Binding a protein surface where hydrocarbon side chains lie among charged ones poses a double problem: the former must be shielded from water without leaving the latter buried and unpaired. The target, a HicA family toxin of a type II toxin-antitoxin system from Calditrichota, presented such a surface across its helices, strands and loops. The binder was a nanobody, numbered here sequentially along its chain.

Target sequence: MPESAVTRIPRIEHRKVLKAFRALGYSEDLNTPDITVLRQNAFPFRRITIPNNPAISTELIRLYLLDLKIDFEVFYNFLEAEKP

Starting nanobody: DVQLVESGGGVVQPGGSLRLSCVASGYTDSRLYSGWYRQAPGKEREKVAHIFPVGFADYADSAKGRFTISRDESKNTVYLQMNSLRPEDTAAYYCRAFFPRSGGDYWGQGTLVTVSS

Structure prediction before any mutation:
């Protein structure tokens, strides 16, 4: 289950989060000291707000993925696409 | 026009509680990235707590375990419940909301919290 995998990974590096969303068709819309706003490149042009912490709570990401109707395994595959 | 109005500040003894309210008007999207900042005399404004559109809450270390941010979408109101207050919590507390489509930060005028015996 995608939920159990999320529970085992409490935080995700900010850089990897942005890269995964870019691969899912999002672009940086606005960047401030506190937050980065990403915007979907195609209709319906949804926006998400990502905190500019070095490591992002996986629970926050999970909530966004649920709201956007994106399977966590799909998102996770984009995180894993980059070899360390 | 978006306006943010804070209320609920006051004077309390150490160990006491207060609940701050921030009512937004002039805009109907109740799921904004929003939160609370504070500024003590002679110090820079600092983050206290934020709530994301999806309901996730994040806290500064100084607030964790004592403060709770919450949202009532039906009233366009964001709350900060402050428990176990300490003299160092004395500050002006400001509500902030960010609306990406207007490209701007919105700030209230502040509400004063004084914690003293």
């Amino acid at each position: 289950m995608p939920e159990s995998a999320v529970t085992r990974i409490p935080r995700i590096e900010h850089r990897k989060v942005l890269k995964a969303f870019r691969a899912l068709g999002y672009s940086e819309d606005l960047n401030t000291p506190d937050i980065t706003v990403l915007r979907q490149n195609a209709f319906p042009f949804r926006r998400i707000t990502i905190p500019n912490n070095p490591a992002i709570s996986t629970e926050l990401i999970r909530l966004y993925l649920l709201d956007l109707k994106i399977d966590f395994e799909v998102f996770y595959n984009f995180l894993e696409a980059e070899k360390p | 026009d978006v306006q943010l109005v804070e209320s609920g500040g006051g004077v309390v003894q150490p160990g006491g509680s207060l609940r701050l309210s921030c009512v937004a008007s002039g805009y109907t999207d109740s799921r904004l990235y929003s939160g609370w900042y504070r500024q003590a005399p002679g110090k820079e404004r600092e983050k206290v707590a934020h709530i994301f559109p999806v309901g996730f809450a994040d806290y500064a270390d100084s607030a964790k375990g004592r403060f709770t941010i919450s949202r009532d979408e039906s009233k366009n109101t964001v709350y900060l419940q402050m428990n176990s207050l300490r003299p160092e919590d004395t500050a002006a507390y400001y509500c902030r909301a960010f609306f990406p489509r207007s490209g701007g930060d919105y700030w209230g005028q502040g509400t004063l919290v004084t914690v003293s015996s």

All structures and binding effects described here were computed, and none was measured in an experiment.

In the starting model, the nanobody's CDR2 residues F52, V54 and F56 covered the target's helical stretch from E59 to D67 and nearby strand residues. Y33 in CDR1, with F98 and P100 in CDR3, lay against the strands. The binder's Y37, K47 and R96 converged on target D34, while its R31 paired with target D67. Each variant was made from, and compared with, the best design so far, called the baseline.

The mutation F56→Y in CDR2 left predicted affinity essentially unchanged. Tyrosine kept the phenylalanine's contacts with target S57, E59, L60 and L63 and added a hydrogen bond to S57. That bond may only have repaid the cost of taking the hydroxyl out of water, and F56 was retained.

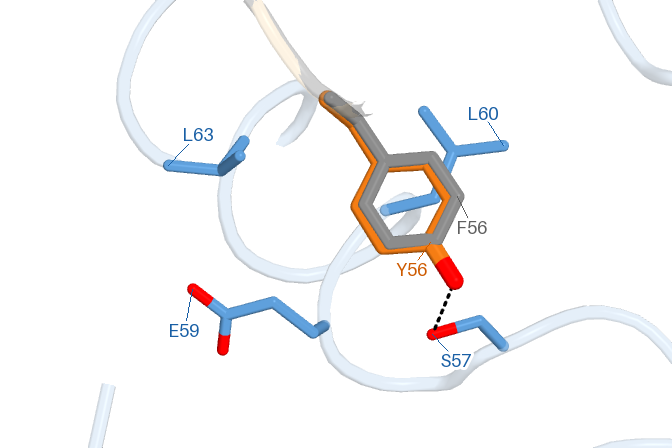
F56→Y, with the old side chain in gray, the new one in orange and target S57, E59, L60 and L63 in blue. In every panel, a dashed line is a polar contact in that particular model; a bond that most other predictions lack is treated as absent in the text.

With G104→S in CDR3, predicted affinity rose, and this variant became the baseline. Neither residue made a steady contact with the target, so contacts did not explain the gain. Serine may have restricted the loop's flexibility.

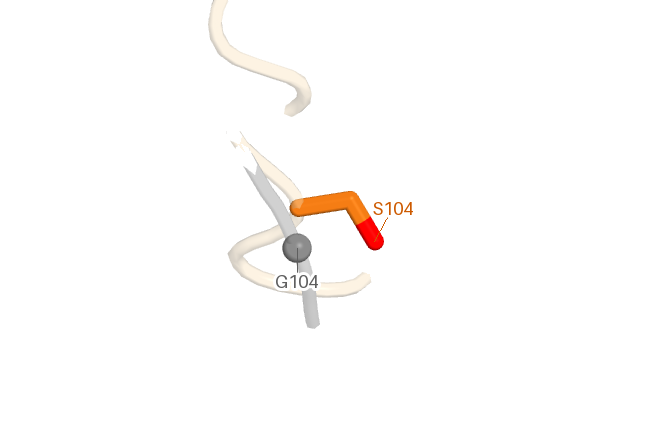
G104→S, with no target residue near enough to be drawn.

F56→Y, repeated on the S104 baseline, was again predicted to make no appreciable difference. The ring covered the same patch and the hydroxyl again reached target S57, so phenylalanine stayed.

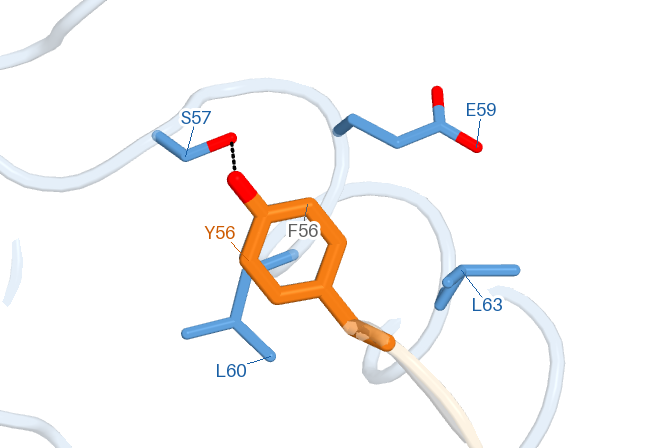
F56→Y beside target S57, E59, L60 and L63.

P100→T in CDR3 was predicted to impair binding severely. Proline, which in this baseline rested on target V37, gave way to a threonine touching the same residue. With no change of partner to account for the loss, the removal of proline's backbone constraint was one possible cause.

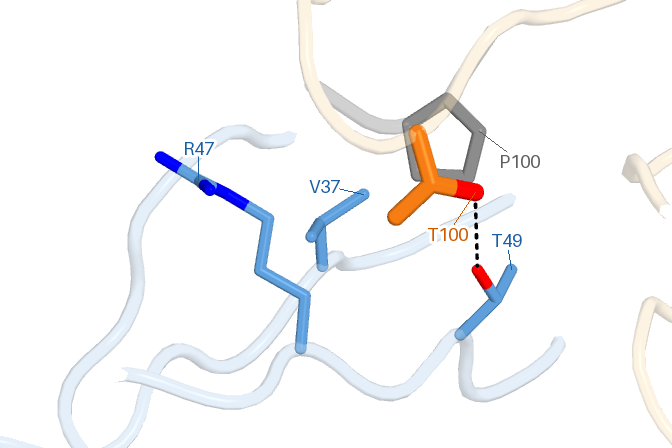
P100→T near target V37, R47 and T49.

Predicted affinity fell sharply with V54→L in CDR2. Valine had fitted against L63, Y64 and D67 of the target helix, whereas the leucine variant could not be placed on the target with confidence. The longer side chain may have been too large for that space.

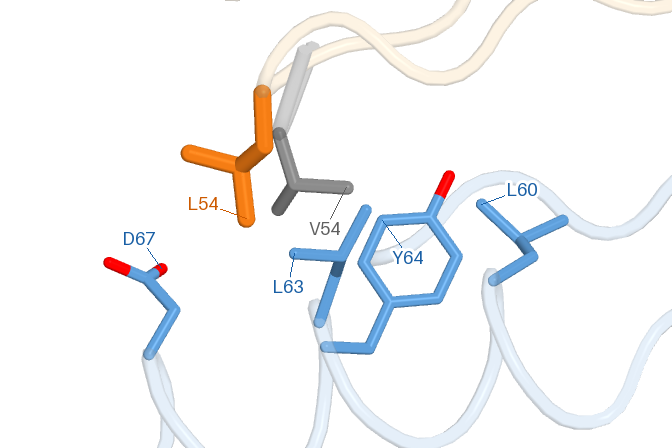
V54→L beside target L60, L63, Y64 and D67.

Together, F56→R and P100→Y were expected to reduce affinity greatly, and no reliable complex emerged. Arginine put a charge where phenylalanine had covered target L60 and L63, a plausible liability despite the nearby E59. Its effect could not be separated from that of tyrosine replacing the proline next to target V37.

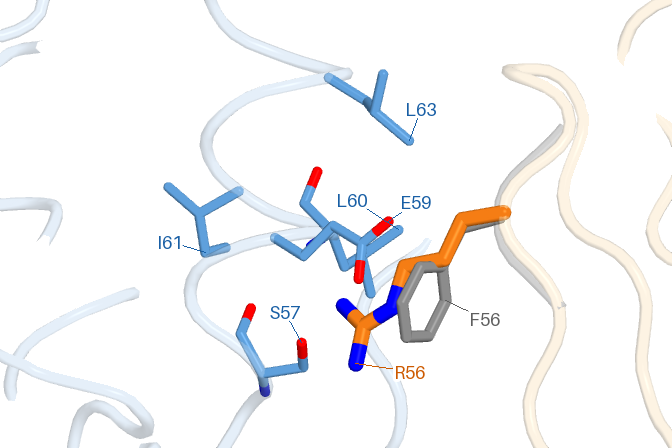
F56→R, with the variant overlaid on the baseline pose, near target S57, E59, L60, I61 and L63.

F56→Q alone brought a steep fall in predicted affinity and left the binding mode uncertain. Glutamine could in principle hydrogen-bond to target S57 or E59, but its amide was probably a poor substitute for a ring over the two leucines.

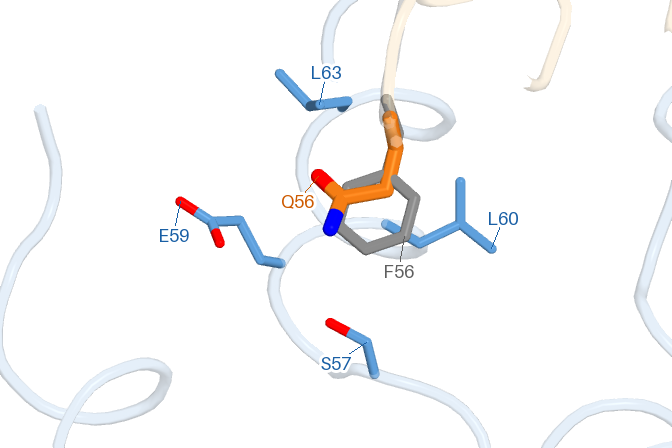
F56→Q beside target S57, E59, L60 and L63.

The combination of Y33→W in CDR1 and P100→L was predicted to impair binding. Tryptophan kept tyrosine's contacts with target I35 and T49, while position 100 shifted from target V37 to R47. Binder L100 and R101 both formed backbone hydrogen bonds with R47, and the like-charge approach of R101 to it disappeared, but F56 lost target L63. The larger indole may have displaced the binder, although neither mutation was isolated.

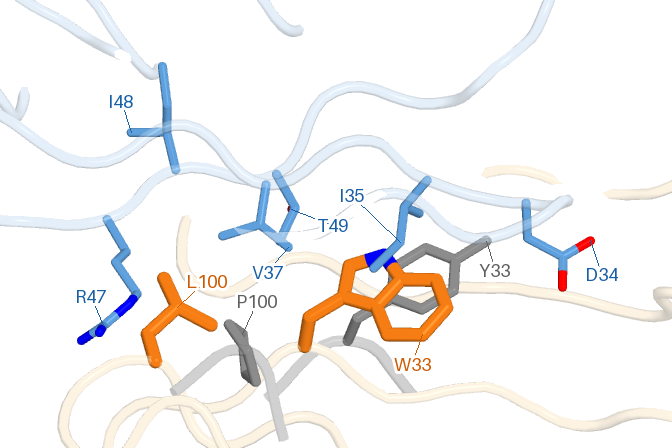
Y33→W and P100→L among target D34, I35, V37, R47, I48 and T49.

For F98→R in CDR3, predicted affinity dropped markedly. Phenylalanine had lain on target T32, I35 and V37, and with arginine no dependable pose was found. This largely nonpolar strand surface presumably offered little compensation for burying a charge.

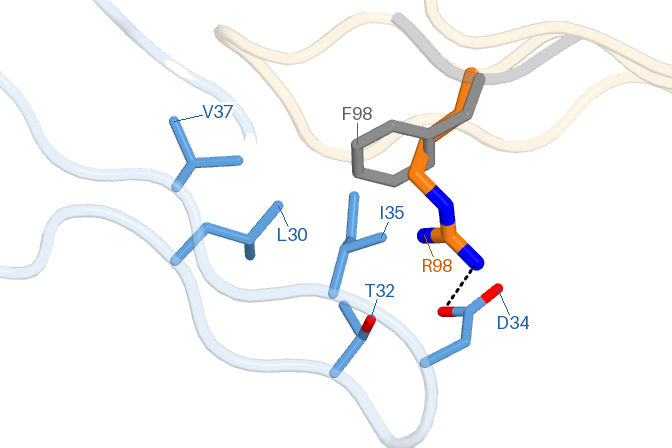
F98→R near target L30, T32, D34, I35 and V37.

F56→N was expected to reduce affinity substantially and gave no trustworthy bound structure. Shorter than glutamine and similarly polar, asparagine seemed no better able to cover target L60 and L63.

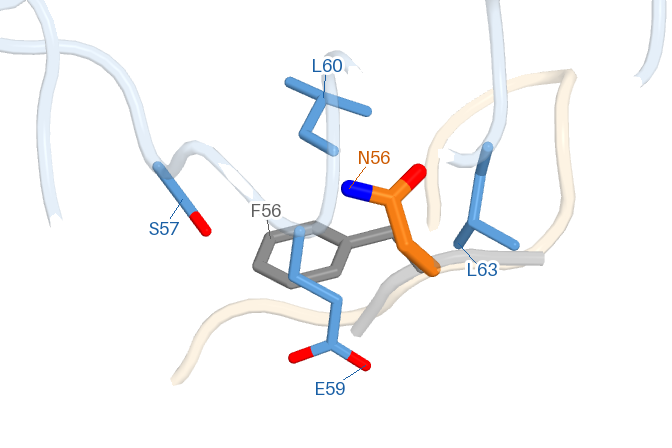
F56→N, overlaid on the baseline pose, beside target S57, E59, L60 and L63.

Pairing Y33→G with D58→T in CDR2 lowered predicted affinity drastically, leaving the pose unresolved. Glycine removed the ring that had met target I35 and T49, whereas binder D58 had only grazed target N53. The missing ring was the likelier cause, but the pair did not establish this.

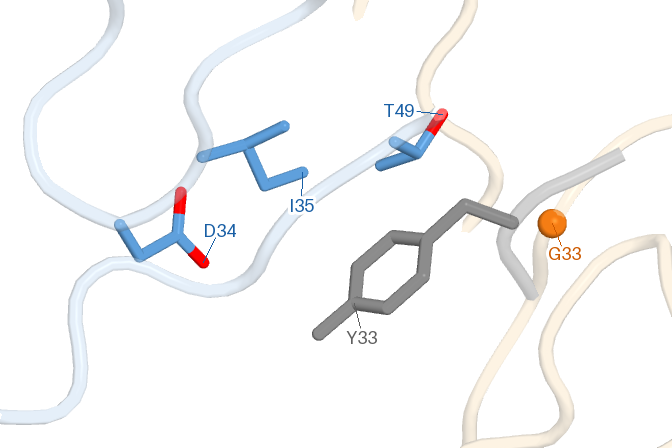
Y33→G, with the variant overlaid on the baseline pose, near target D34, I35 and T49.

Predicted affinity also fell with F56→L, though less than with the amides. Leucine preserved contact with target E59, L60 and L63 but no longer reached S57. Hydrophobicity thus appeared sufficient to hold the pose, with an aromatic ring covering the patch more completely.

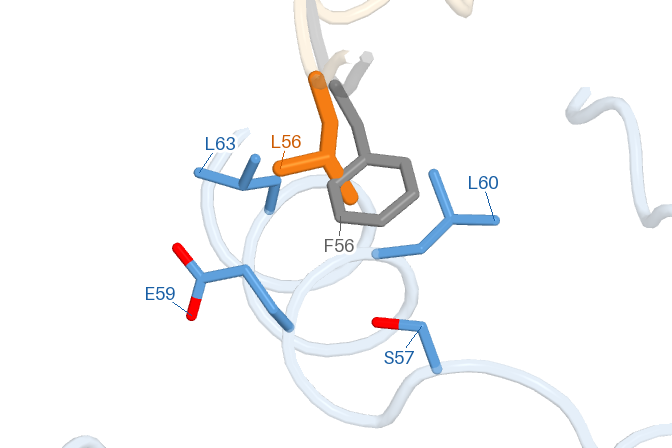
F56→L beside target S57, E59, L60 and L63.

Y33→F combined with P100→Y was predicted to improve binding, and both mutations entered the baseline. F33 met target I35 and T49 without needing a hydroxyl. Y100 kept proline's contact with target V37, extended to R47 and hydrogen-bonded to T49. Binder F98 lost target V37, while R101 no longer sat close to the like-charged R47.

The broader reach of Y100 offered a reasonable explanation, though the credit belonged to the pair. The result also suggested that proline was not essential and that R56 had been the main liability in the earlier variant containing Y100.

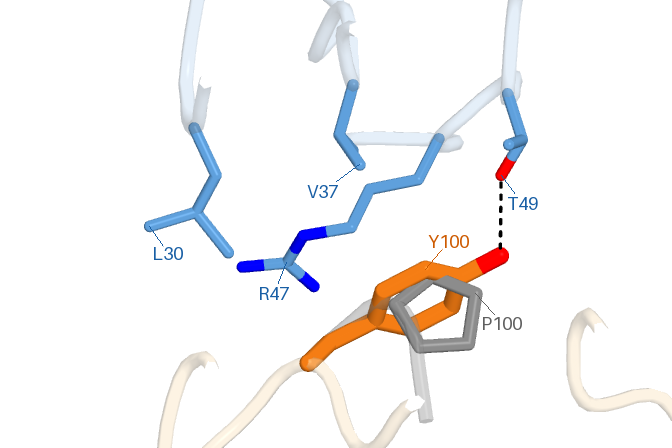
P100→Y among target L30, V37, R47 and T49.

F56→G caused a large loss of predicted affinity, and the model settled on no convincing complex. Glycine left nothing to cover the target patch from S57 to L63 and may also have loosened CDR2.

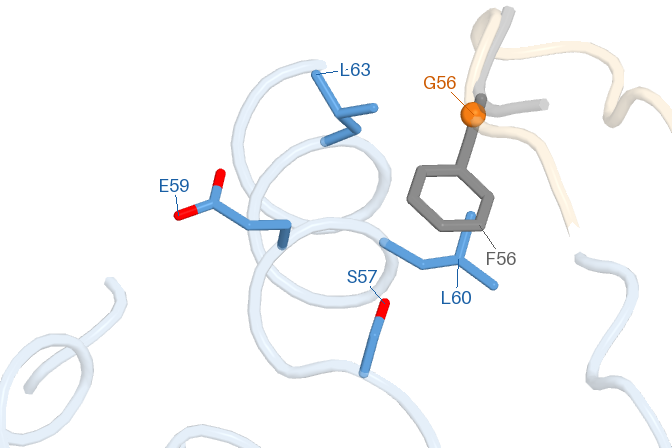
F56→G beside target S57, E59, L60 and L63.

V54→T was expected to reduce affinity. Threonine, nearly the same shape as valine, still touched target L63 and Y64 but lost D67. Binder Y37 and H50 gained contact with target D34, H50 through a hydrogen bond, while F56 lost target L63 and F98 lost target T32 and I35. A hydroxyl in place of a methyl apparently shifted the interface, trading nonpolar contact for polar contact of less value.

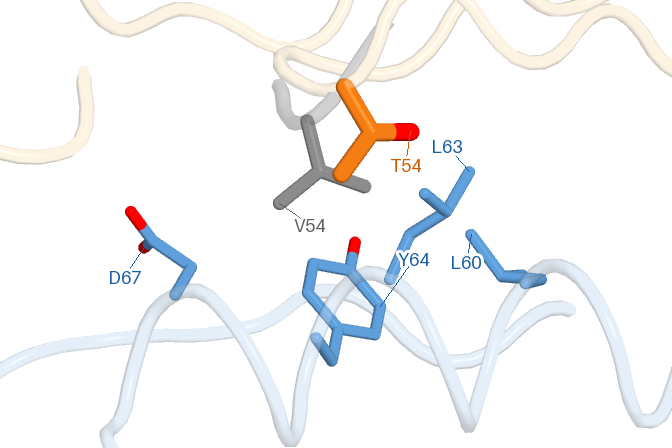
V54→T beside target L60, L63, Y64 and D67.

F52→Y in CDR2 raised predicted affinity and was carried forward. Both rings lay against target T49, P51 and L60, and no new hydrogen bond appeared, so the contacts left the improvement unexplained.

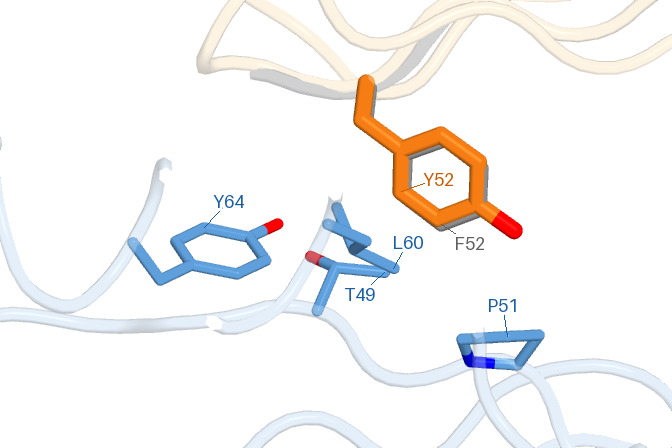
F52→Y among target T49, P51, L60 and Y64.

At the same position, Y52→L was predicted to impair binding heavily, and no credible pose was obtained. Since both phenylalanine and tyrosine had bridged target T49 and P51 to the helix at L60, a flat ring probably spanned that junction better than a branched chain could.

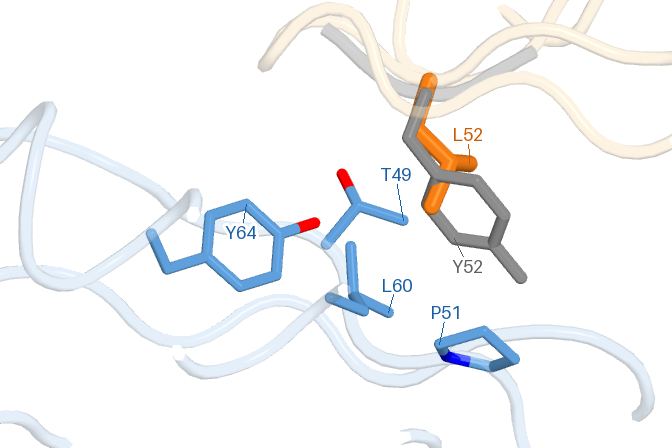
Y52→L among target T49, P51, L60 and Y64.

With R31→V in CDR1, predicted affinity declined steeply. Arginine had formed a salt bridge with target D67, despite lying near the positive R46, whereas valine made no lasting contact. Binder F33, Y52 and V54 lost target T49, L60 and D67, respectively. Binder L32 moved onto target I35 and V37, and binder K64 approached the like-charged target R11. This rearrangement suggested that the salt bridge had helped to orient the nanobody.

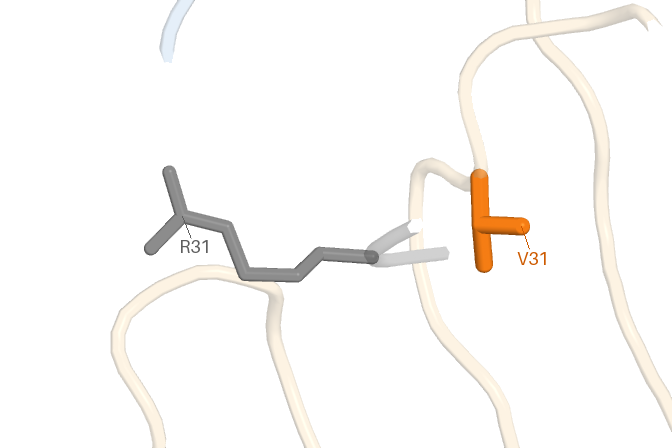
R31→V, with the previous binder overlaid on the new pose and no target residue within drawing distance.

The best design carried Y33→F, F52→Y, P100→Y and G104→S. Its predicted affinity was far higher than that of the starting nanobody, although the interface was modelled with only moderate confidence.

Final nanobody: DVQLVESGGGVVQPGGSLRLSCVASGYTDSRLFSGWYRQAPGKEREKVAHIYPVGFADYADSAKGRFTISRDESKNTVYLQMNSLRPEDTAAYYCRAFFYRSGSDYWGQGTLVTVSS

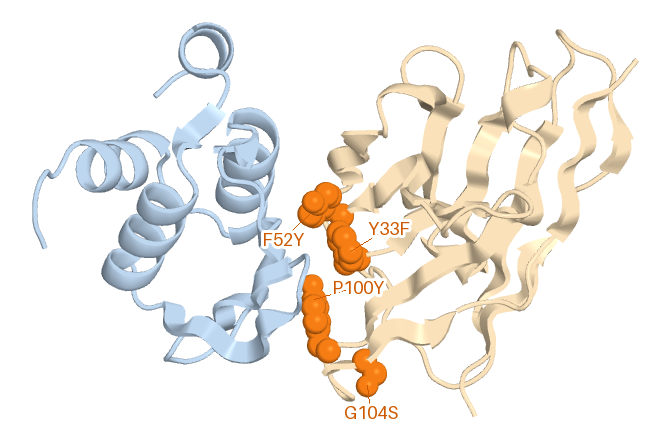
The final complex, with the target in pale blue, the binder in pale orange and side chains that differ from the start as orange spheres.

Against this target, the predictions favored aromatic cover of the helix and strands, supported by salt bridges. On the helical side, they called for phenylalanine or tyrosine at binder position 56 over target L60 and L63, a compact, nonpolar valine at 54, and a ring at 52, preferably tyrosine. On the strands, they favored keeping F98 near target I35, together with the pairing of F33 and Y100 around target T49. Serine was preferred to glycine at binder position 104, despite making no steady contact. Binder R31 appeared important opposite target D67, while the bridge from binder R96 to target D34 persisted but was never tested.

The changes to avoid, by the same predictions, were amides or glycine at binder position 56, leucine at 52, 54 or 56, threonine at 54 or 100, arginine at 98 and valine at 31. Added hydrogen bonds did not by themselves raise predicted affinity, and the models disfavored variants that gained them while giving up nonpolar contact.